Side-chain recognition in a nanobody interface

The target is the molybdopterin synthase sulfur carrier subunit from Planctomycetota.

Target sequence: MNIRVIISGRHYDQLGHVPGELSLEEGASVDEALGVIQAALPEGNRLPPSCLVAVSGQHLGTLASHQERTLTEGDELVVIAPVAGG

Starting nanobody, numbered sequentially along the chain: EVQLVESGGGLVQAGGSLRLSCAASGFISSDNWRYWYRQAPGKEREWVAAILSGGNTAYADSVKGRFTISRDNSKNTVYLQMNSLKPEDTAVYYCNVIDASRWYSGDSYWGQGTQVTVSS

Predicted complex (target, then binder):
Amino acid sequence: MNIRVIISGRHYDQLGHVPGELSLEEGASVDEALGVIQAALPEGNRLPPSCLVAVSGQHLGTLASHQERTLTEGDELVVIAPVAGG
Amino acid sequence: EVQLVESGGGLVQAGGSLRLSCAASGFISSDNWRYWYRQAPGKEREWVAAILSGGNTAYADSVKGRFTISRDNSKNTVYLQMNSLKPEDTAVYYCNVIDASRWYSGDSYWGQGTQVTVSS
């Protein structure tokens, strides 16, 4: 299945290496998709646990404490990284 | 203490195939994340492939359709089958384990790397 990925946040708008679309096996979880996104980030970049996570308009909470959800074909995963005070 | 040892690297001609292995020793819980990365000279290390804690696989666009990640739990070993190799696949390949049910909360372990060189 294919899902769309949007990472939003000021210093993350430079992350051209993260794919805007992921190909995952059917039944993959939001947390599995987030793990792939983290792996694809350029070295030295880590998503803060306070990132907001949403799937197809449904707010799930933060990266560290989001509600569990199974992904389906055409879902859009949105990660909103906070602007760190530094 | 988890120790990872990559093997299977070497010199291969373009269009050829190579299979990398990542053998783990020490305790790894049943919930873990397995990754392959690579680093070419003068470039940043980049992600290549993953087996996620649920068993699902994922691949970077540059290797999709050519590389296959797999594991053999009886040997505590992860493999990367690399087909249709190109000179741009030349790099040191590293395996990585995150030992936890959630990727951000686990201990991260890295191997020393294995050199893959693809000649034209």
């Amino acid at each position: 299945m294919n899902i769309r990925v949007i990472i939003s946040g000021r210093h993350y708008d430079q992350l051209g290496h993260v794919p805007g679309e992921l190909s995952l096996e059917e039944g993959a979880s939001v947390d599995e998709a987030l793990g792939v996104i983290q792996a694809a980030l350029p070295e030295g970049n880590r998503l803060p646990p306070s990132c907001l996570v949403a799937v197809s308009g449904q707010h799930l909470g933060t990266l560290a404490s989001h509600q569990e959800r199974t992904l389906t074909e055409g879902d859009e995963l949105v990660v909103i990284a906070p602007v760190a005070g530094g | 203490e988890v120790q990872l040892v990559e093997s299977g690297g070497g010199l291969v001609q373009a269009g050829g195939s190579l299979r990398l292995s990542c053998a783990a020793s020490g305790f790894i819980s049943s919930d873990n994340w397995r990754y392959w990365y690579r680093q070419a000279p003068g470039k940043e290390r980049e992600w290549v492939a993953a087996i996620l804690s649920g068993g699902n696989t994922a691949y970077a666009d540059s290797v999709k359709g050519r590389f296959t990640i797999s594991r053999d739990n009886s040997k505590n070993t992860v493999y990367l089958q690399m087909n249709s190799l190109k000179p741009e696949d030349t790099a040191v390949y590293y395996c990585n384990v995150i030992d936890a049910s959630r990727w951000y909360s686990g201990d991260s372990y890295w191997g020393q790397g294995t050199q893959v060189t693809v000649s034209s």

All structures and binding outcomes described here are computed predictions, not measurements.

The first candidate changes alanine 58 to tryptophan in the nanobody's CDR2, and predicted affinity is far lower. Ala58 rests against Val36 on a target helix, and with tryptophan the model finds no reliable placement for the nanobody. A space that suits a methyl group probably cannot accept an indole ring. The starting design remains the parent sequence, the best so far and the basis for the next mutation.

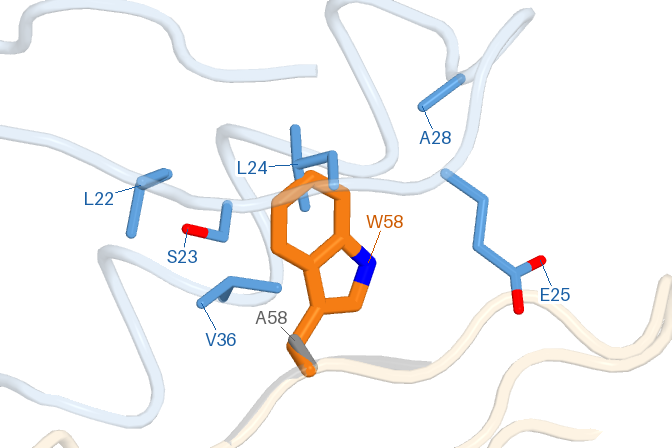
Alanine 58 to tryptophan, overlaid on the parent pose near target Glu25, Ala28 and Val36, with the old side chain gray, the new one orange and target residues blue. Only one of the repeated predictions is pictured each time, with dashes for its possible hydrogen bonds; the text goes by what most predictions agree on, which may be fewer bonds.

Changing tryptophan 103 to asparagine in CDR3 is computed to be strongly unfavorable. Trp103 lies against the target's Leu34, Gly35, Gln38 and Leu63, and hydrogen bonds to both the side chain and backbone of Asp31. Asparagine can donate hydrogen bonds but offers little nonpolar surface, which may explain why no dependable complex emerges.

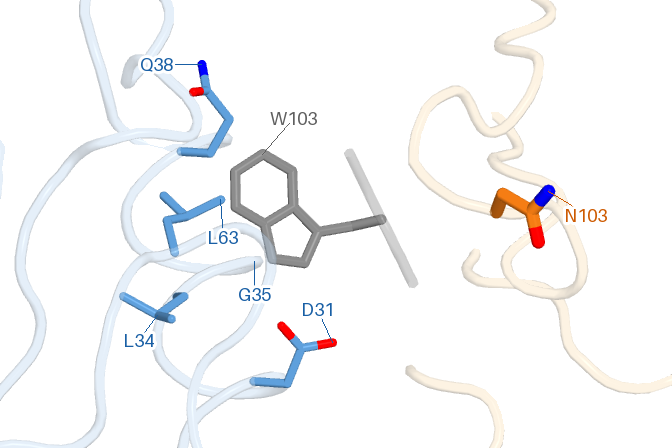
Tryptophan 103 to asparagine, overlaid on the parent pose beside target Asp31, Leu34, Gly35, Gln38 and Leu63.

With tryptophan 103 changed to isoleucine, the nanobody is much less likely to bind, by the model. Isoleucine is hydrophobic, but it is short, branched and has no side-chain donor for target Asp31, and the binding geometry is again uncertain. Taken together, the two substitutions suggest that this site needs the broad ring of tryptophan, perhaps along with its NH group. The parent keeps Trp103.

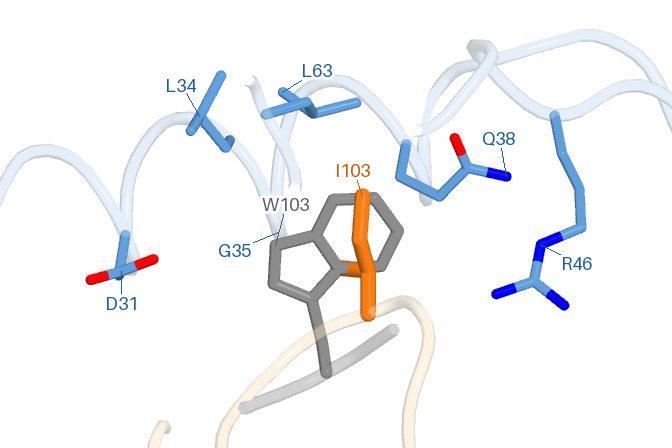
Tryptophan 103 to isoleucine, with target Asp31, Leu34, Gln38 and Leu63.

The next candidate combines tyrosine 35 to proline in CDR1 with serine 53 to glycine in CDR2, and predicted affinity falls sharply. The nanobody's Tyr35 hydrogen bonds to the backbone of target Gly35 and leans on Ala39, whereas Ser53 only grazes target Glu32. The candidate has no well-defined binding mode. Proline is the likelier cause, since it removes both ring and hydroxyl and constrains the backbone, but the two effects cannot be separated.

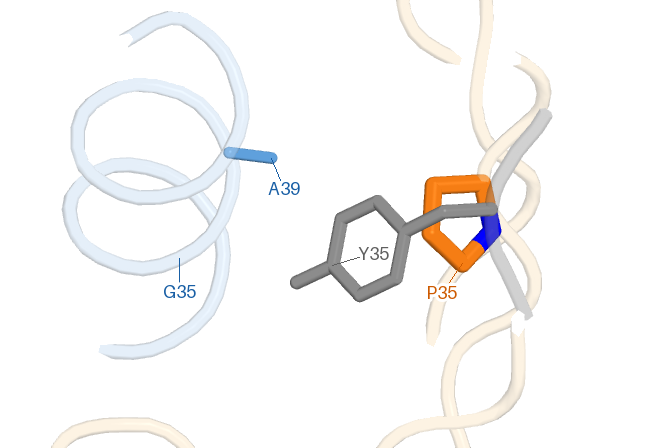
Tyrosine 35 to proline, with target Gly35 and Ala39.

Glycine 54 to arginine in CDR2, together with tyrosine 104 to phenylalanine in CDR3, gives higher predicted affinity. Gly54 offered a backbone hydrogen bond to target Glu32; Arg54 forms a salt bridge with that residue and a hydrogen bond to the backbone of Gly27. Phe104 loses the tyrosine's hydrogen bond to target Ala64, but keeps the backbone bond to Arg46 and the contacts with Leu63 and Ala64, and adds Pro49.

Elsewhere, the backbone of nanobody Ser53 now bonds to target Glu32, while Arg102 loses its salt bridge to target Asp31 and Leu52 moves off target Val36. Either charge pairing or better nonpolar contact could account for the gain. Both mutations enter the parent sequence.

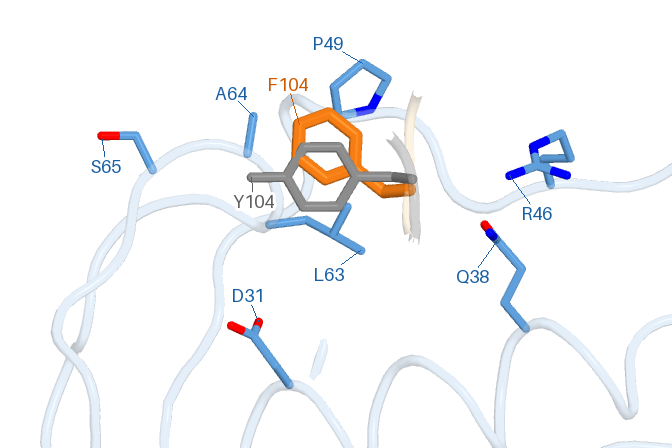
Tyrosine 104 to phenylalanine, with target Arg46, Pro49, Leu63 and Ala64.

Changing asparagine 56 to arginine in CDR2 is computed to be favorable. Asn56 touches and hydrogen bonds to target Glu32. Arginine makes a salt bridge there and extends along Glu25, Gly27 and Ala28 of the preceding target loop. The nanobody's Thr57 gains a backbone hydrogen bond to Glu25, although its Trp33 loses contact with target Gly35. A long, positive side chain appears well matched to this acidic patch, and Arg56 is carried forward.

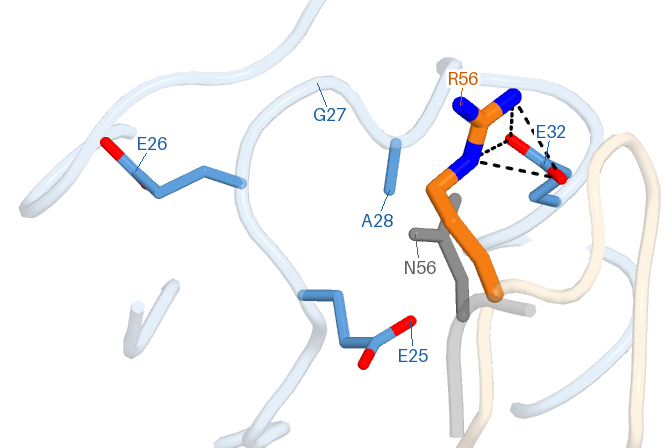
Asparagine 56 to arginine, with target Glu25, Gly27, Ala28 and Glu32.

A candidate carrying tyrosine 35 to lysine and threonine 57 to glutamine is far less likely to bind, by the model. The parent's Tyr35 engages target Gly35 and Ala39, and its Thr57 backbone bonds to Glu25; the candidate cannot be positioned with any certainty. Lysine may be a poor substitute for a ring against this uncharged stretch of helix, though the glutamine could also contribute.

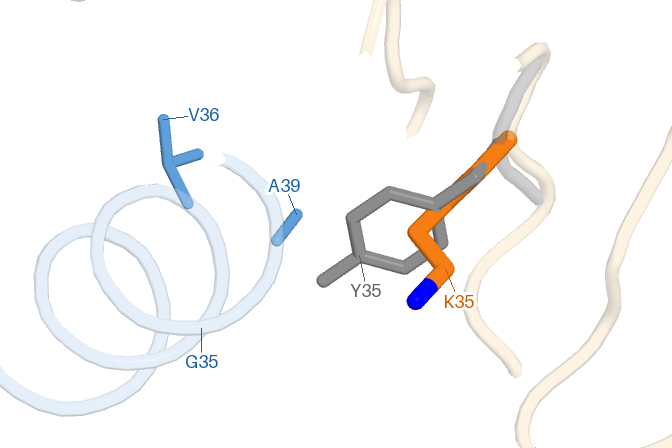
Tyrosine 35 to lysine, overlaid on the parent pose beside target Gly35, Val36 and Ala39.

Pairing serine 53 to asparagine with arginine 56 to asparagine lowers predicted affinity. Asn53 preserves the backbone hydrogen bond to target Glu32, but Asn56 touches only Glu25, and the Thr57 backbone bond to that target residue disappears. The nanobody's Arg54 takes up a salt bridge with Glu32, apparently without making up the loss. The result agrees with the earlier benefit of Arg56, although an effect of Asn53 is not excluded.

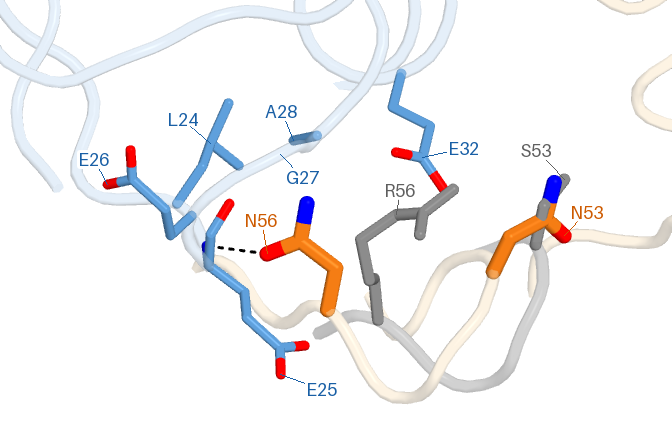
Serine 53 to asparagine and arginine 56 to asparagine, with target Glu25, Gly27, Ala28 and Glu32.

Tyrosine 35 to histidine, combined with leucine 52 to isoleucine in CDR2, is computed to be highly unfavorable, and the model settles on no credible complex. Histidine may be too short to reproduce the tyrosine's hydrogen bond to target Gly35. Isoleucine branches closer to the backbone than leucine and may fit differently against target Glu32. Either mutation could be responsible.

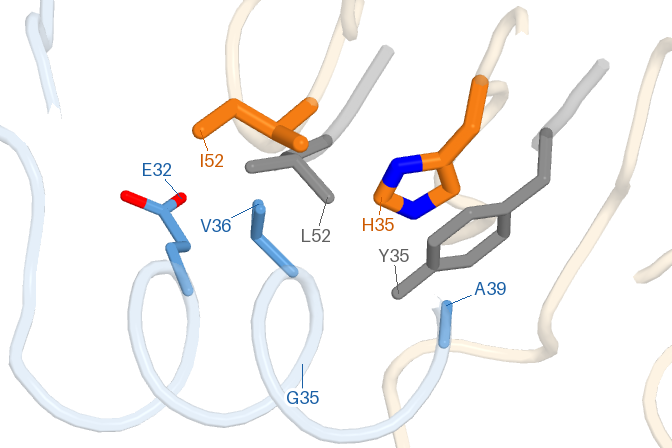
Tyrosine 35 to histidine and leucine 52 to isoleucine, with target Glu32, Gly35, Val36 and Ala39.

When leucine 52 is changed to tyrosine alone, predicted affinity is much lower. Tyr52 keeps the contact with target Glu32 and adds a hydrogen bond to its backbone, and nanobody Trp33 and Arg56 gain contacts with target Gly35 and Gly27, respectively. However, Ser53 and framework Arg45 lose their backbone bonds to target Glu32 and Glu43, and Ala58 leaves target Val36. The larger ring probably shifts the nanobody on the helix, at a cost that the new bonds do not repay.

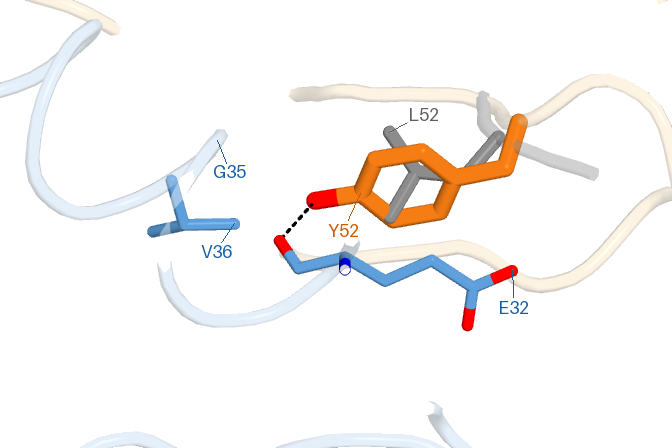
Leucine 52 to tyrosine, with target Glu32, Gly35 and Val36.

Arginine 56 to threonine makes the nanobody less likely to bind, by the model. Threonine touches target Leu24 and Glu25 but gives up Gly27, Ala28 and the salt bridge to Glu32. Hydrogen bonds from nanobody Thr57 to Glu25 and from Trp103 to Asp31 also vanish. Like asparagine, threonine seems to lack the reach and charge this site favors, so the parent retains Arg56.

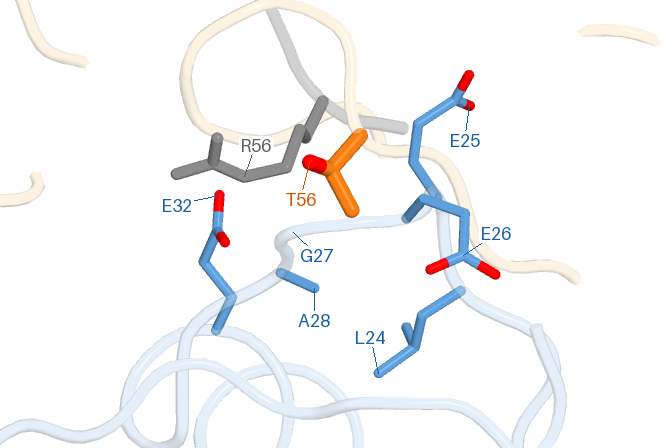
Arginine 56 to threonine, with target Leu24, Glu25, Gly27, Ala28 and Glu32.

For glycine 55 to aspartate in CDR2 together with phenylalanine 104 to tryptophan, predicted affinity is higher. Residue 55 only brushes target Glu25 in either form. Trp104 covers target Pro49, Leu63 and Ala64, as phenylalanine does, and restores a backbone hydrogen bond to Arg46 that the current parent lacks. The nanobody's Thr57 also gains a side-chain bond to Glu25. A larger ring on the nonpolar patch is a plausible explanation, but it is not tested alone. This candidate becomes the parent sequence.

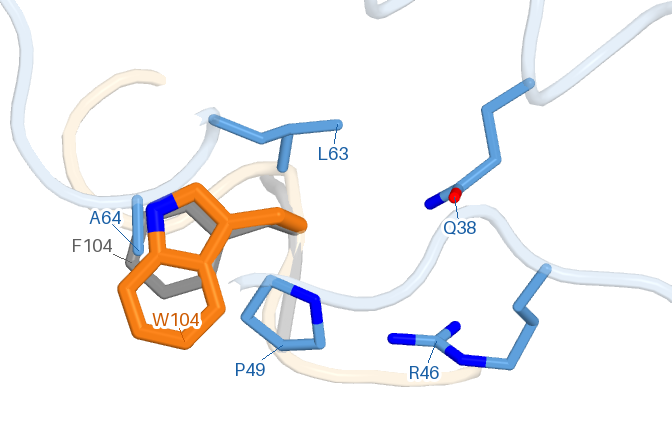
Phenylalanine 104 to tryptophan, with target Arg46, Pro49, Leu63 and Ala64.

The combination of arginine 56 to asparagine and tryptophan 104 to tyrosine is computed to be unfavorable. Asn56 trades the salt bridge with target Glu32 for a neutral hydrogen bond and no longer reaches Gly27 or Ala28. Tyr104 retains only Leu63 of the tryptophan's target partners, and framework Glu44 loses contact with target Glu43. Both mutated sites give up interactions, so the decline cannot be assigned to just one.

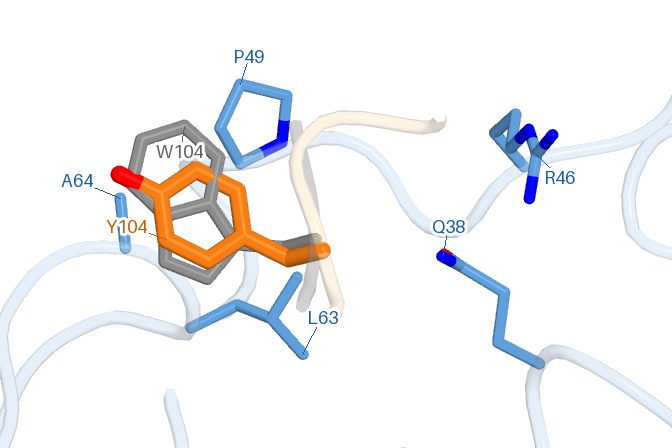
Tryptophan 104 to tyrosine, with target Arg46, Pro49, Leu63 and Ala64.

Tryptophan 104 to arginine also yields lower predicted affinity. Arginine forms a salt bridge with target Asp31, hydrogen bonds to His66 and the Leu63 backbone, and still touches Ala64. It abandons the nonpolar contacts with Pro49 and Leu63 and the backbone bond to Arg46, while the nanobody's framework loosens from target Glu43. Here, new polar interactions appear to be worth less than an aromatic face.

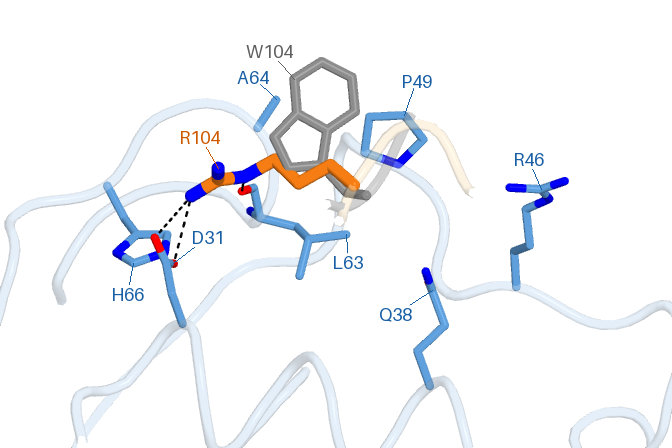
Tryptophan 104 to arginine, with target Asp31, Pro49, Leu63, Ala64 and His66.

With leucine 52 changed to proline and tryptophan 104 to phenylalanine, binding is far less likely, by the model. No trustworthy arrangement replaces the parent's contacts of Leu52 with target Glu32 and of Trp104 with the Pro49 patch. Because earlier parents accommodate Phe104, suspicion falls mainly on proline, which could distort CDR2 just before the residues that engage Glu32.

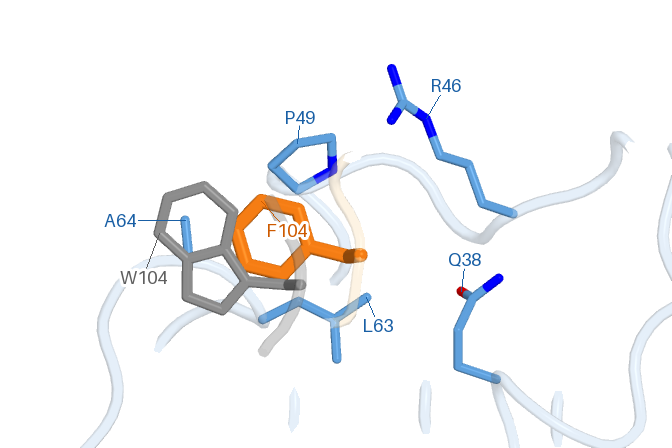
Tryptophan 104 to phenylalanine, with target Arg46, Pro49, Leu63 and Ala64.

Changing aspartate 55 to leucine leaves predicted affinity essentially unchanged. Neither residue does more than skim target Glu25. In the framework, Tyr37 gains contact with target Ala39 and Glu44 loses contact with target Glu43. Similar results for an acidic and a hydrophobic side chain suggest that position 55 contributes little to recognition. The parent keeps Asp55.

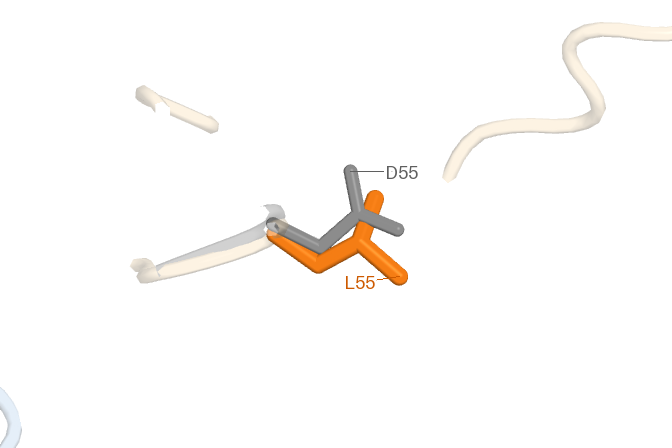
Aspartate 55 to leucine, with no target residue near enough to be drawn.

Serine 53 to alanine, along with glycine 106 to threonine in CDR3, is computed to be about neutral. Ala53 loses the serine's side-chain hydrogen bond to target Glu32 but keeps the backbone bond, and residue 106 stays at the fringe of target Arg46. The serine hydroxyl seems dispensable, unless the two effects cancel. Neither mutation is adopted.

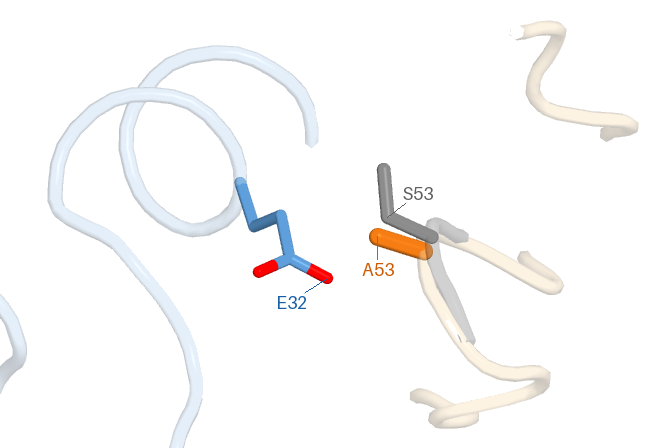
Serine 53 to alanine, with target Glu32.

The best design overall carries Arg54, Asp55, Arg56 and Trp104. Its predicted affinity is far higher than that of the starting nanobody, and its interface is modelled with confidence.

Final sequence: EVQLVESGGGLVQAGGSLRLSCAASGFISSDNWRYWYRQAPGKEREWVAAILSRDRTAYADSVKGRFTISRDNSKNTVYLQMNSLKPEDTAVYYCNVIDASRWWSGDSYWGQGTQVTVSS

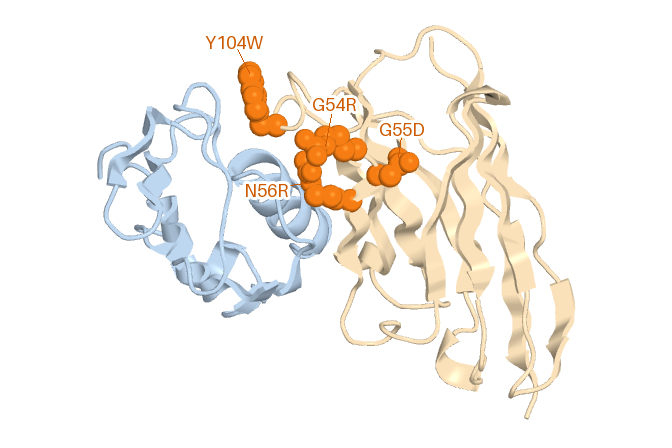
The final complex, with the target pale blue, the nanobody pale orange and the side chains that differ from the start as orange spheres.

The predictions favor a binder that covers the target helix from Asp31 to Ala40 with closely fitted side chains. Trp103 supplies a broad ring and a hydrogen bond to target Asp31, while Tyr35 and framework Trp47 meet the small residues farther along the helix. Tyr35 is best retained, although it was only ever replaced alongside another mutation. Leu52 and Ala58 appear to have little room to grow.

On either side of this core, the model favors different chemistry. The acidic patch around target Glu25 and Glu32 suits a long, positive residue at position 56, supported by hydrogen bonds from residues 53 and 57. The nonpolar patch of target Pro49, Leu63 and Ala64 suits an aromatic residue at 104, with tryptophan in the best design. Position 55 and probably 106 are permissive, and Arg54 makes no clear contact in the final complex.

The predictions weigh against bulky rings at 52 or 58, smaller residues at 103, short neutral residues at 56, arginine at 104 and probably proline at 35 or 52. They favor an added hydrogen bond or salt bridge only where the surrounding fit is preserved.